Our starting design was a nanobody, modelled with all three of its CDR loops against a GYD domain-containing protein from Methanosarcinaceae.

The target sequence: MLFMISLEHTPEQCFGREEYKEEMKQWAGEMRSSAEKLGIKINGAYVCPNEHIFYFILESDSLKAISEFFKPPMLTHHTGKISPIMTIEEATEGTSLLEK

The starting nanobody: QVQLVESVGGLVQPGDSLRLSCAASGPTYNIQSMAWFRQVPGKEREFVSHIDLFGKTNYADSVEGRFTISRDSAKRTVYLQMNTLAPEDTAAYYCAASLRIGARFREPGVYESWGQGTLVTVSS

Modelled complex:
């Protein structure tokens, strides 16, 4: 199952910014090994530094694995959405609007 | 639109328990968290309790240990079990739902859908 995830952090939410920066550096450095251990395929991982927003496209059959992947500081210091997604082709596969 | 309907509240004595429910209907598949807030007239809405799509719960300090939030995801219903009620718990209680998950769950502005509110009165 594919998930589109956005996580944002505003400057107003960042009390103790030095601790936050150290935790984020550690999480980012472990990101790919954590995904491997949890059976998560990272199809995309991006950041917009100016907007303080992370974007992920992850593949997993386990919502529990997604939750563990986003351990602190991710869900404790960011607000966002975790959306199950499918391709447009999958979404339109059963519709007659694409026939003939 | 997601619609939220709270159960009927009540008038109770100090030390009593009361259970509130909130049933969600409509396009509920996008709900990532649900919460309870309460409001005394003339004051801002106060955070009470929160549950996210992973089942993680959070409580205001004033209710922790006395109140329990839970969810029946099969029925899209969230519950607030309120034990050891005191006069200071008297308020209108509001159920709320959000398309967001994460750090800002205590802020009313994060929630897009709200119930009409239900009055809980604890006699003084």
């Amino acid at each position: 199952m594919l998930f589109m995830i956005s996580l944002e952090h505003t400057p107003e939410q960042c009390f103790g910014r030095e601790e936050y920066k150290e935790e984020m550096k550690q999480w980012a450095g472990e990101m790919r090994s954590s995904a491997e251990k949890l059976g998560i395929k990272i199809n995309g991982a991006y950041v917009c530094p100016n907007e303080h927003i992370f974007y992920f496209i992850l593949e997993s059959d386990s919502l529990k694995a997604i939750s563990e992947f986003f351990k602190p500081p991710m869900l404790t210091h960011h607000t966002g959405k975790i959306s199950p997604i499918m391709t447009i082709e999958e979404a339109t596969e059963g519709t007659s609007l694409l026939e003939k | 639109q997601v619609q939220l309907v709270e159960s009927v509240g009540g008038l109770v004595q100090p030390g009593d328990s009361l259970r509130l429910s909130c049933a969600a209907s409509g396009p509920t598949y996008n709900i990532q968290s649900m919460a309870w807030f309460r409001q005394v007239p003339g004051k801002e809405r106060e955070f009470v309790s929160h549950i996210d799509l992973f089942g993680k719960t959070n409580y205001a300090d004033s209710v922790e240990g006395r109140f329990t939030i839970s969810r029946d995801s099969a029925k899209r219903t969230v519950y607030l079990q309120m034990n050891t009620l005191a006069p200071e718990d008297t308020a209108a209680y509001y159920c709320a739902a959000s398309l967001r998950i994460g750090a800002r769950f205590r802020e009313p502005g994060v929630y897009e859908s709200w119930g009409q509110g239900t009055l809980v009165t604890v006699s003084s």

Positions are numbered sequentially along each chain, without an antibody numbering scheme. Every structure and every change in binding you will hear about was computed, and none was measured.

In CDR1, Gln32 lay against the target's Lys81 and Ile82 and hydrogen-bonded to the Ile82 backbone. In CDR2, Leu53 touched the target's Leu63, while Phe54 covered a largely hydrophobic patch: Leu63, Ile66 and Ser67 on a helix, together with Leu75 and Ile82. CDR3 followed a target loop and strand, with backbone hydrogen bonds from the binder's Ile101 to Gly80 and from its Ala103 to His78. The binder's Arg100 and Arg104 both leaned on the target's Thr79.

Each variant was compared with the best design up to that point, which I will call the parent sequence.

We began with Phe54 to Tyr and Gly102 to Leu, a variant that scored far below the parent sequence. It had no reliable pose. Tyrosine would bring a hydroxyl to the target's hydrophobic patch, and leucine would add bulk where glycine had just grazed the target's Leu75, His78 and Thr79. Either could have been the trouble.

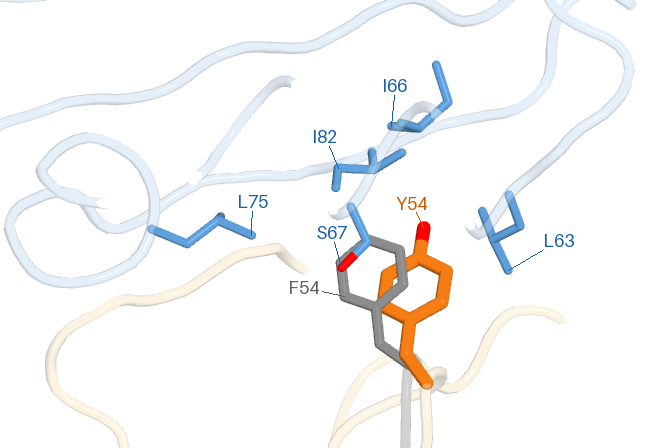
Phe54 to Tyr, laid onto the parent's pose near Leu63, Ile66 and Leu75, with the old side chain gray, the new one orange and the target's residues blue. In every panel, a dashed line is a polar contact in that particular model; the text goes by what most predictions agree on, which may be fewer bonds.

Next came Leu53 to Arg, Phe54 to Lys, Leu99 to Phe and Gly102 to Tyr, which together were predicted to impair binding severely. No dependable placement emerged. Two positive charges replaced the CDR2 side chains that had covered the target's Leu63, a plausible cause, although the added CDR3 rings may also have mattered.

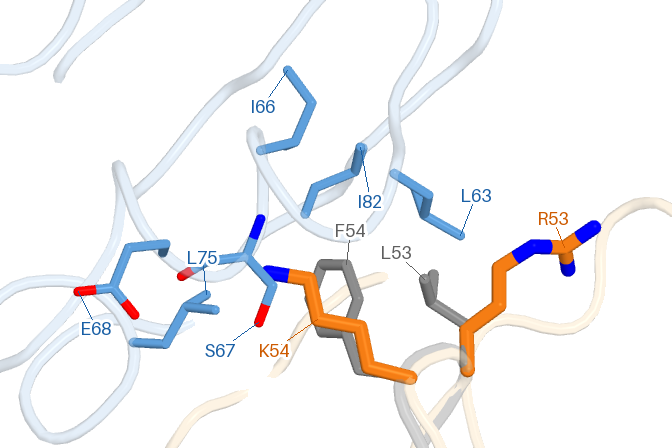
Phe54 to Lys and Leu53 to Arg, overlaid on the parent's pose beside the target's Leu63, Ile66 and Ser67.

With Gln32 to Leu, Asp52 to Asn, Ile101 to Phe and Ala103 to Pro, the modelled interaction got much weaker, and the pose was uncertain. Leucine cannot offer glutamine's side-chain hydrogen bond to the target's Ile82. Proline lacks a backbone NH, which might disturb the pairing with the target's His78. Neither explanation was tested in isolation.

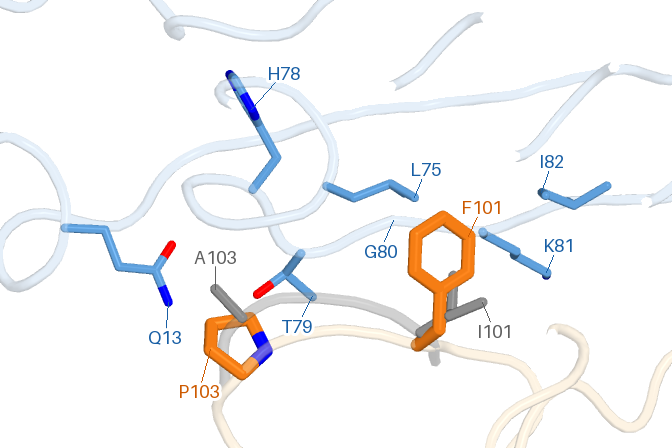
Ile101 to Phe and Ala103 to Pro, with the target's His78, Gly80 and Ile82.

Leu53 to Lys with Phe54 to Tyr gave a far poorer predicted binder, which could not be placed with confidence. Both swaps added polarity over the target's Leu63 and its neighbours, and burying a charge or hydroxyl without a partner is generally costly.

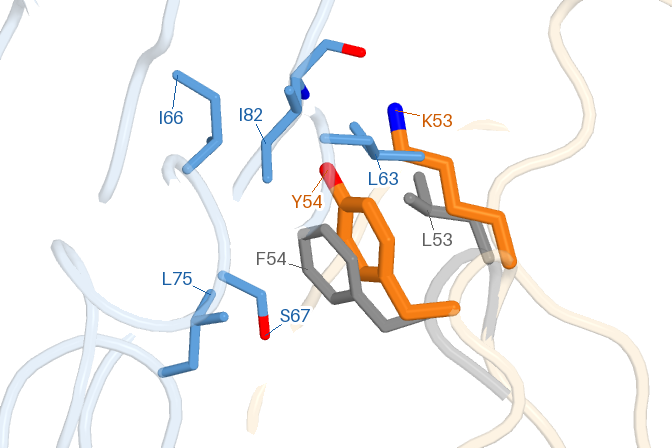
Phe54 to Tyr and Leu53 to Lys, superimposed on the parent's pose by the target's Leu63, Ile66 and Leu75.

The variant with Phe54 to Asp, Leu99 to Tyr, Gly102 to Tyr and Arg104 to Ser was expected to be a much weaker binder. Its position was unresolved. A carboxylate seems ill suited to the patch the phenyl ring had covered, but the variant also removed the arginine that touched the target's Gln13 and Thr79, so the blame cannot be assigned.

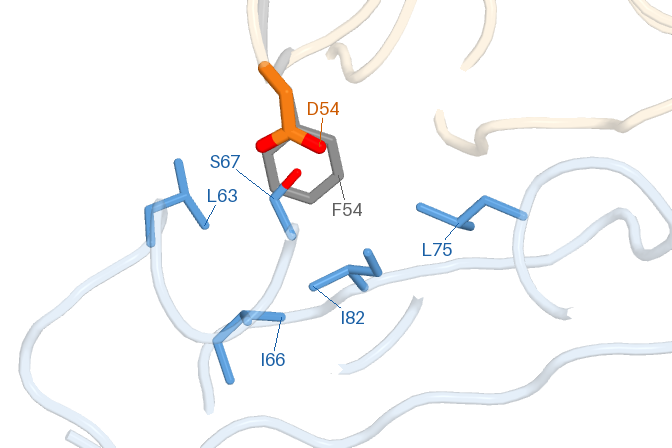
Phe54 to Asp, set on the parent's pose among the target's Leu63, Ile66, Leu75 and Ile82.

Pairing Phe54 to Tyr with Ala103 to Leu scored far below the parent sequence, again without a trustworthy pose. The alanine had fitted against the target's His77 and His78, where leucine might be crowded. Tyr54 had now appeared in three poor variants, which made it suspect, though it never appeared alone.

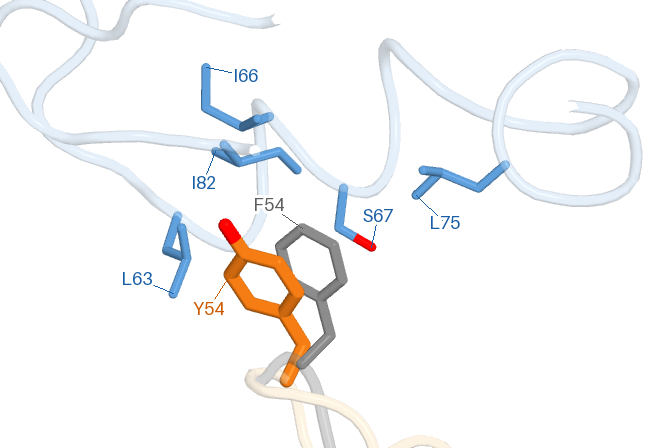
Phe54 to Tyr, placed on the parent's pose next to the target's Ile66, Ser67 and Leu75.

Phe54 to Leu, on its own, was predicted to improve binding. Leucine gave up the target's Leu75 but kept Leu63, Ile66, Ser67 and Ile82. The binder's Leu53 now reached Ile82 too, and its Arg100 left Thr79 to touch Gly80 and form a salt bridge with the target's Glu8. Perhaps the smaller hydrophobic side chain let the loops settle differently. This became the parent sequence.

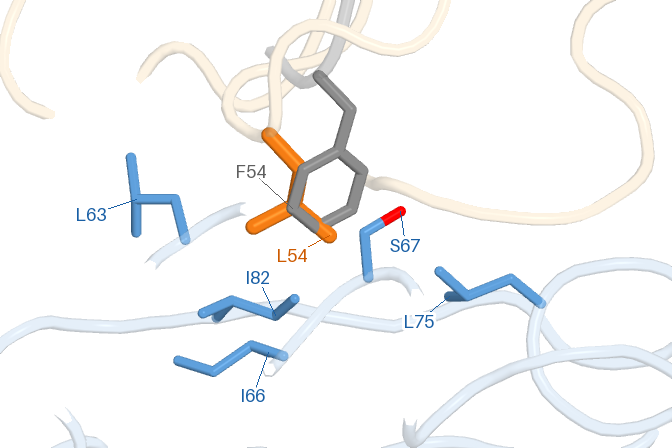
Phe54 to Leu, with the target's Leu63, Ile66, Ser67, Leu75 and Ile82.

Onto that went Gln32 to Asn, Leu99 to Asp, Gly109 to Glu and Val110 to Phe, and the modelled interaction got stronger. Asn32 preserved the hydrogen bond to the target's Ile82 backbone. Where Leu99 had only brushed the strand, Asp99 formed a salt bridge with the target's Lys81. Phe110 met the target's Thr79, while Glu109 made no lasting contact. The binder's Arg100 returned to Thr79, leaving Glu8 and Gly80. The new charge pair is an attractive explanation, but the swaps came as a group, and all four were carried forward.

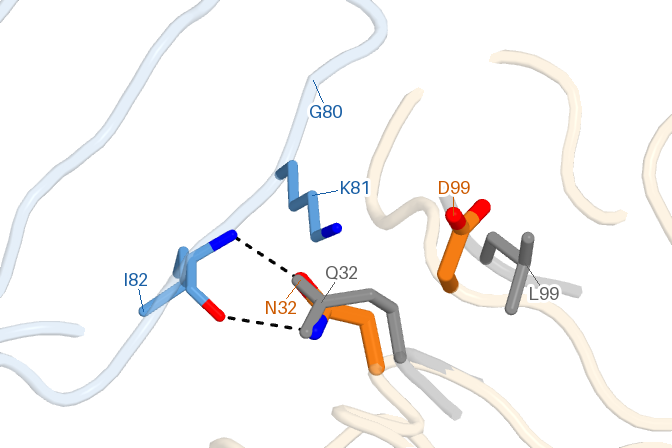
Gln32 to Asn and Leu99 to Asp, beside the target's Gly80, Lys81 and Ile82.

Phe105 to Tyr left predicted binding essentially unchanged. Neither ring made steady contact with the target, so the hydroxyl presumably had little to affect. The parent sequence stayed.

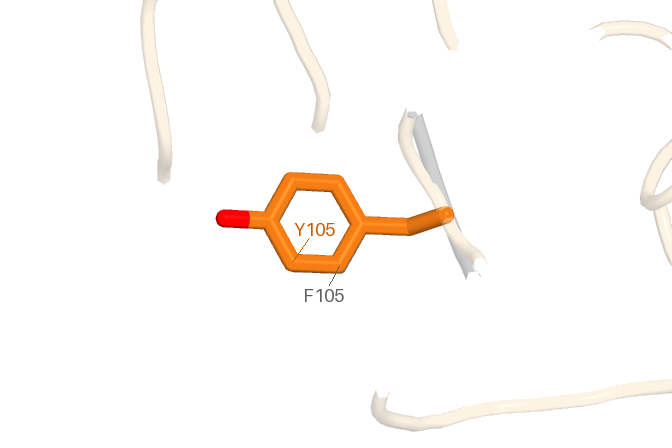
Phe105 to Tyr, with no target residue near enough to be drawn.

Asn30 to Ser scored about level with the parent sequence and was not kept. The asparagine had skimmed the target's Lys81 and Ser83, and serine skimmed only Lys81. This edge of CDR1 apparently contributed little.

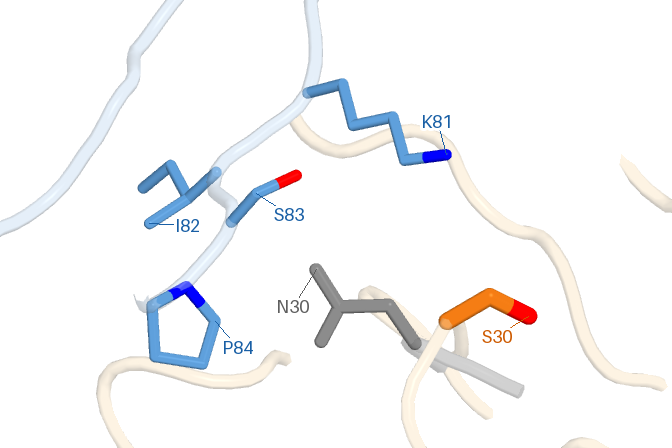
Asn30 to Ser, near the target's Lys81 and Ser83.

Asn30 to Ala, Asn32 to Asp, Leu53 to Val and Asp99 to Glu together made a much poorer predicted binder. Asp32 still hydrogen-bonded to the target's Ile82 but lost its contact with Lys81. Val53 only just reached Ile82, against which leucine had packed. Glu99 kept the negative charge, yet the salt bridge to Lys81 gave way to a hydrogen bond from the binder's backbone. These modest-looking swaps may have added up, and they suggest that length matters along with chemical class.

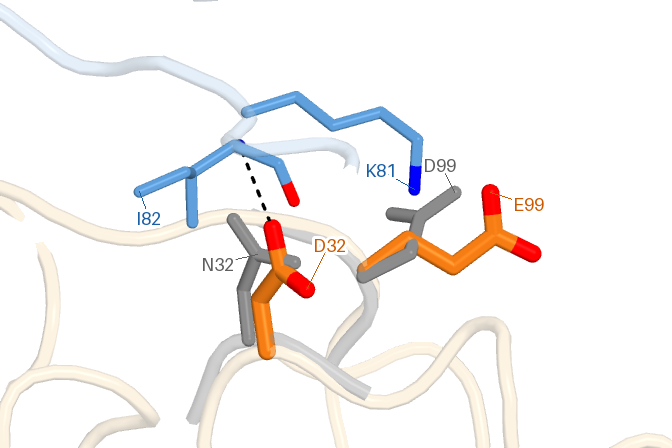
Asn32 to Asp and Asp99 to Glu, with the target's Lys81 and Ile82.

The reversal, Leu54 to Phe, made no real difference to the modelled interaction. The ring regained the target's Leu75, and the binder's Asp99 lay more closely against Lys81. Leucine stayed, but its earlier advantage seemed to depend on the surrounding sequence.

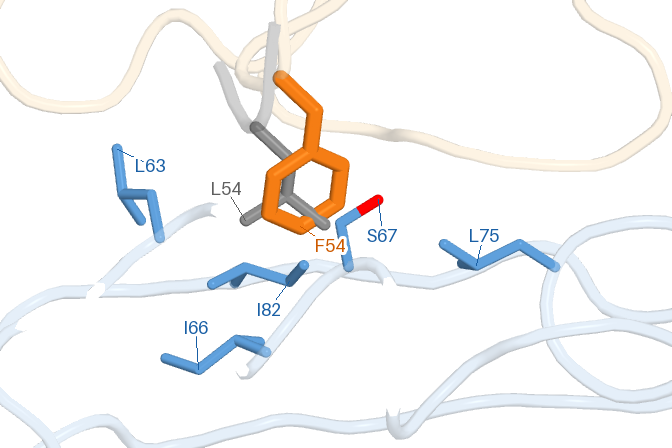
Leu54 to Phe, against the target's Leu63, Ile66, Leu75 and Ile82.

Leu54 to Ser was predicted to impair binding greatly. Serine made a hydrogen bond to the target's Ser67 but abandoned Leu63, Ile66 and Ile82. Although the binder's Leu53 picked up Leu63, this single swap suggests that a polar contact could not replace the hydrophobic cover.

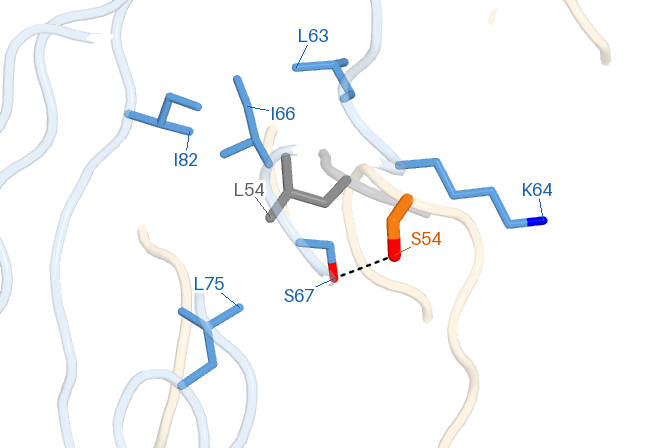
Leu54 to Ser, with the target's Leu63, Ile66, Ser67 and Ile82.

Leu54 to Ile was expected to give a weaker binder, by a smaller margin than serine. Isoleucine is as large and as hydrophobic as leucine, yet it packed only against the target's Ser67. It branches next to the backbone, and that shape probably kept it from reaching the rest of the patch.

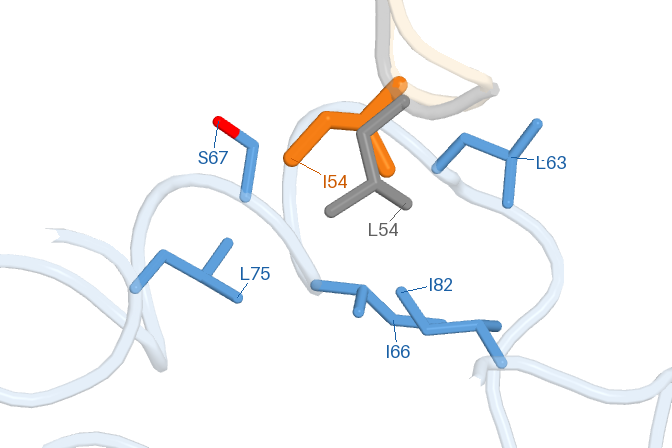
Leu54 to Ile, facing the target's Leu63, Ile66, Ser67 and Ile82.

Combining Asn30 to Ser, Asp99 to Thr, Ile101 to Pro and Glu107 to Asp scored far below the parent sequence, with no convincing pose. Ser30 had been neutral alone, and Asp107 retained the charge that had sat near the target's Glu12. Likelier causes were threonine, which cannot form a salt bridge with Lys81, and proline. The binder's Ile101 had paired its backbone with Gly80 and nestled against Leu75 and Ile82, and proline could disrupt both roles.

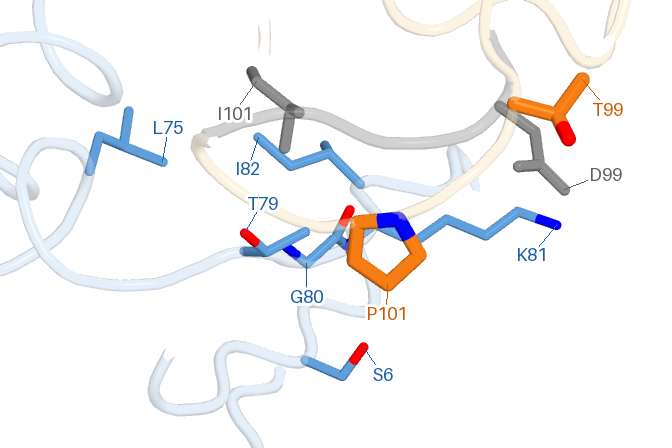
Ile101 to Pro and Asp99 to Thr, laid onto the parent's pose along the target's Gly80, Lys81 and Ile82.

After Phe110 to Ile, the modelled interaction was about as strong as before. Isoleucine lost the ring's contact with the target's Thr79, while the binder's Arg104 took it up. The ring therefore looked dispensable, although it remained in the parent sequence.

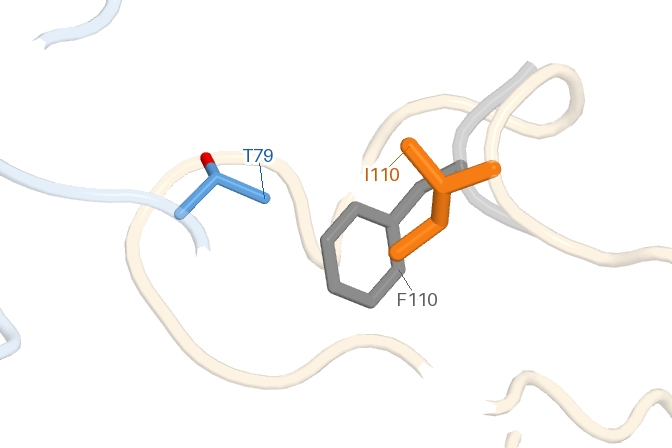
Phe110 to Ile, beside the target's Thr79.

Lys56 to Asp with Arg104 to Gly produced a better predicted binder. Lysine had only glanced off the target's Ser67, whereas aspartate hydrogen-bonded to it. Glycine gave up the arginine's contact with the target's Thr10 and made no steady one of its own. The gain could have come from the new hydrogen bond, from a freer CDR3 backbone, or from both. The two swaps joined the parent sequence.

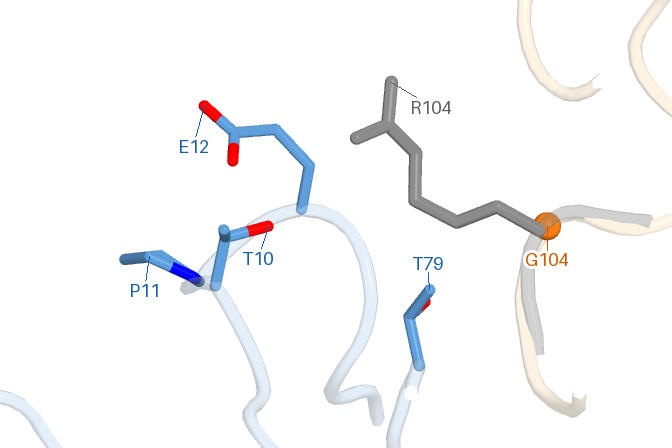
Arg104 to Gly, near the target's Thr10, Glu12 and Thr79.

Ala103 to Leu, this time alone, made the modelled interaction much weaker. The backbone hydrogen bonds to the target's Leu75, His78 and Thr79 all survived, and leucine added contacts with Thr10, Gln13 and Thr76. Those contacts do not explain the loss. Crowding is a possibility, and the result meant that the earlier pairing with Tyr54 might have suffered from this swap too.

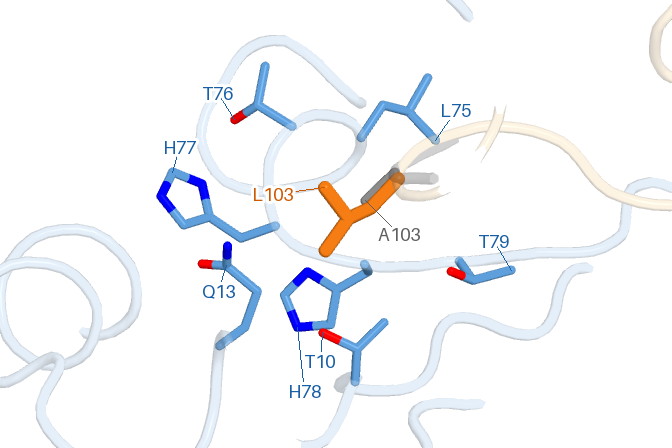
Ala103 to Leu, among the target's Thr10, Gln13, Thr76, His77 and His78.

Asn32 to Trp, Leu54 to Val, Ile101 to Asn and Gly102 to Ile were together expected to give a far weaker binder. The model found no secure pose. Tryptophan replaced the small amide bonded to the target's Ile82, valine shared the early branching of isoleucine at position 54, asparagine made a hydrophobic contact polar, and isoleucine enlarged the glycine. Any of these might have contributed.

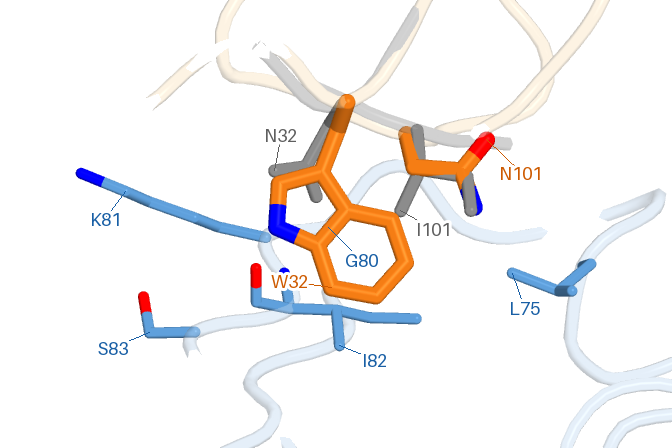
Ile101 to Asn and Asn32 to Trp, overlaid on the parent's pose by the target's Leu75, Gly80 and Ile82.

The best design overall was therefore the one carrying Gln32 to Asn, Phe54 to Leu, Lys56 to Asp, Leu99 to Asp, Arg104 to Gly, Gly109 to Glu and Val110 to Phe. It scored far above the starting nanobody, and its interface was predicted with moderate confidence.

Its sequence: QVQLVESVGGLVQPGDSLRLSCAASGPTYNINSMAWFRQVPGKEREFVSHIDLLGDTNYADSVEGRFTISRDSAKRTVYLQMNTLAPEDTAAYYCAASDRIGAGFREPEFYESWGQGTLVTVSS

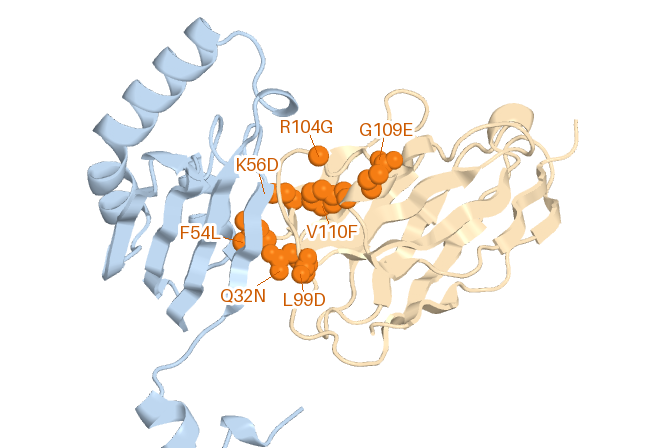
The whole final complex, with the target pale blue, the binder pale orange and the side chains that differ from the start as orange spheres.

So what did this target want? The predictions favored hydrophobic cover for its Leu63, Ile66 and Ile82, supplied by leucine or phenylalanine at binder position 54, with Leu53 and Ile101 also against Ile82. Along the target's loop and strand, they favored backbone pairing through the binder's Ile101 and a small Ala103, with Arg100 resting on Thr79. Around that core, the preferred design used short polar side chains: Asn32 for the target's Ile82 backbone, Asp56 for Ser67 and Asp99 for Lys81, although each arrived with other swaps. Binder positions 30, 105 and 110 tolerated the single swaps tried.

The clearest things to avoid were serine or isoleucine at 54 and the extra bulk of leucine at 103. Charges at 53 or 54, tyrosine at 54, larger residues at 102 and proline at 101 or 103 also accompanied poor predictions, but only in combinations. Above all, the predictions favored side chains whose shape fitted the site, since even a swap that added contacts could weaken the modelled interaction.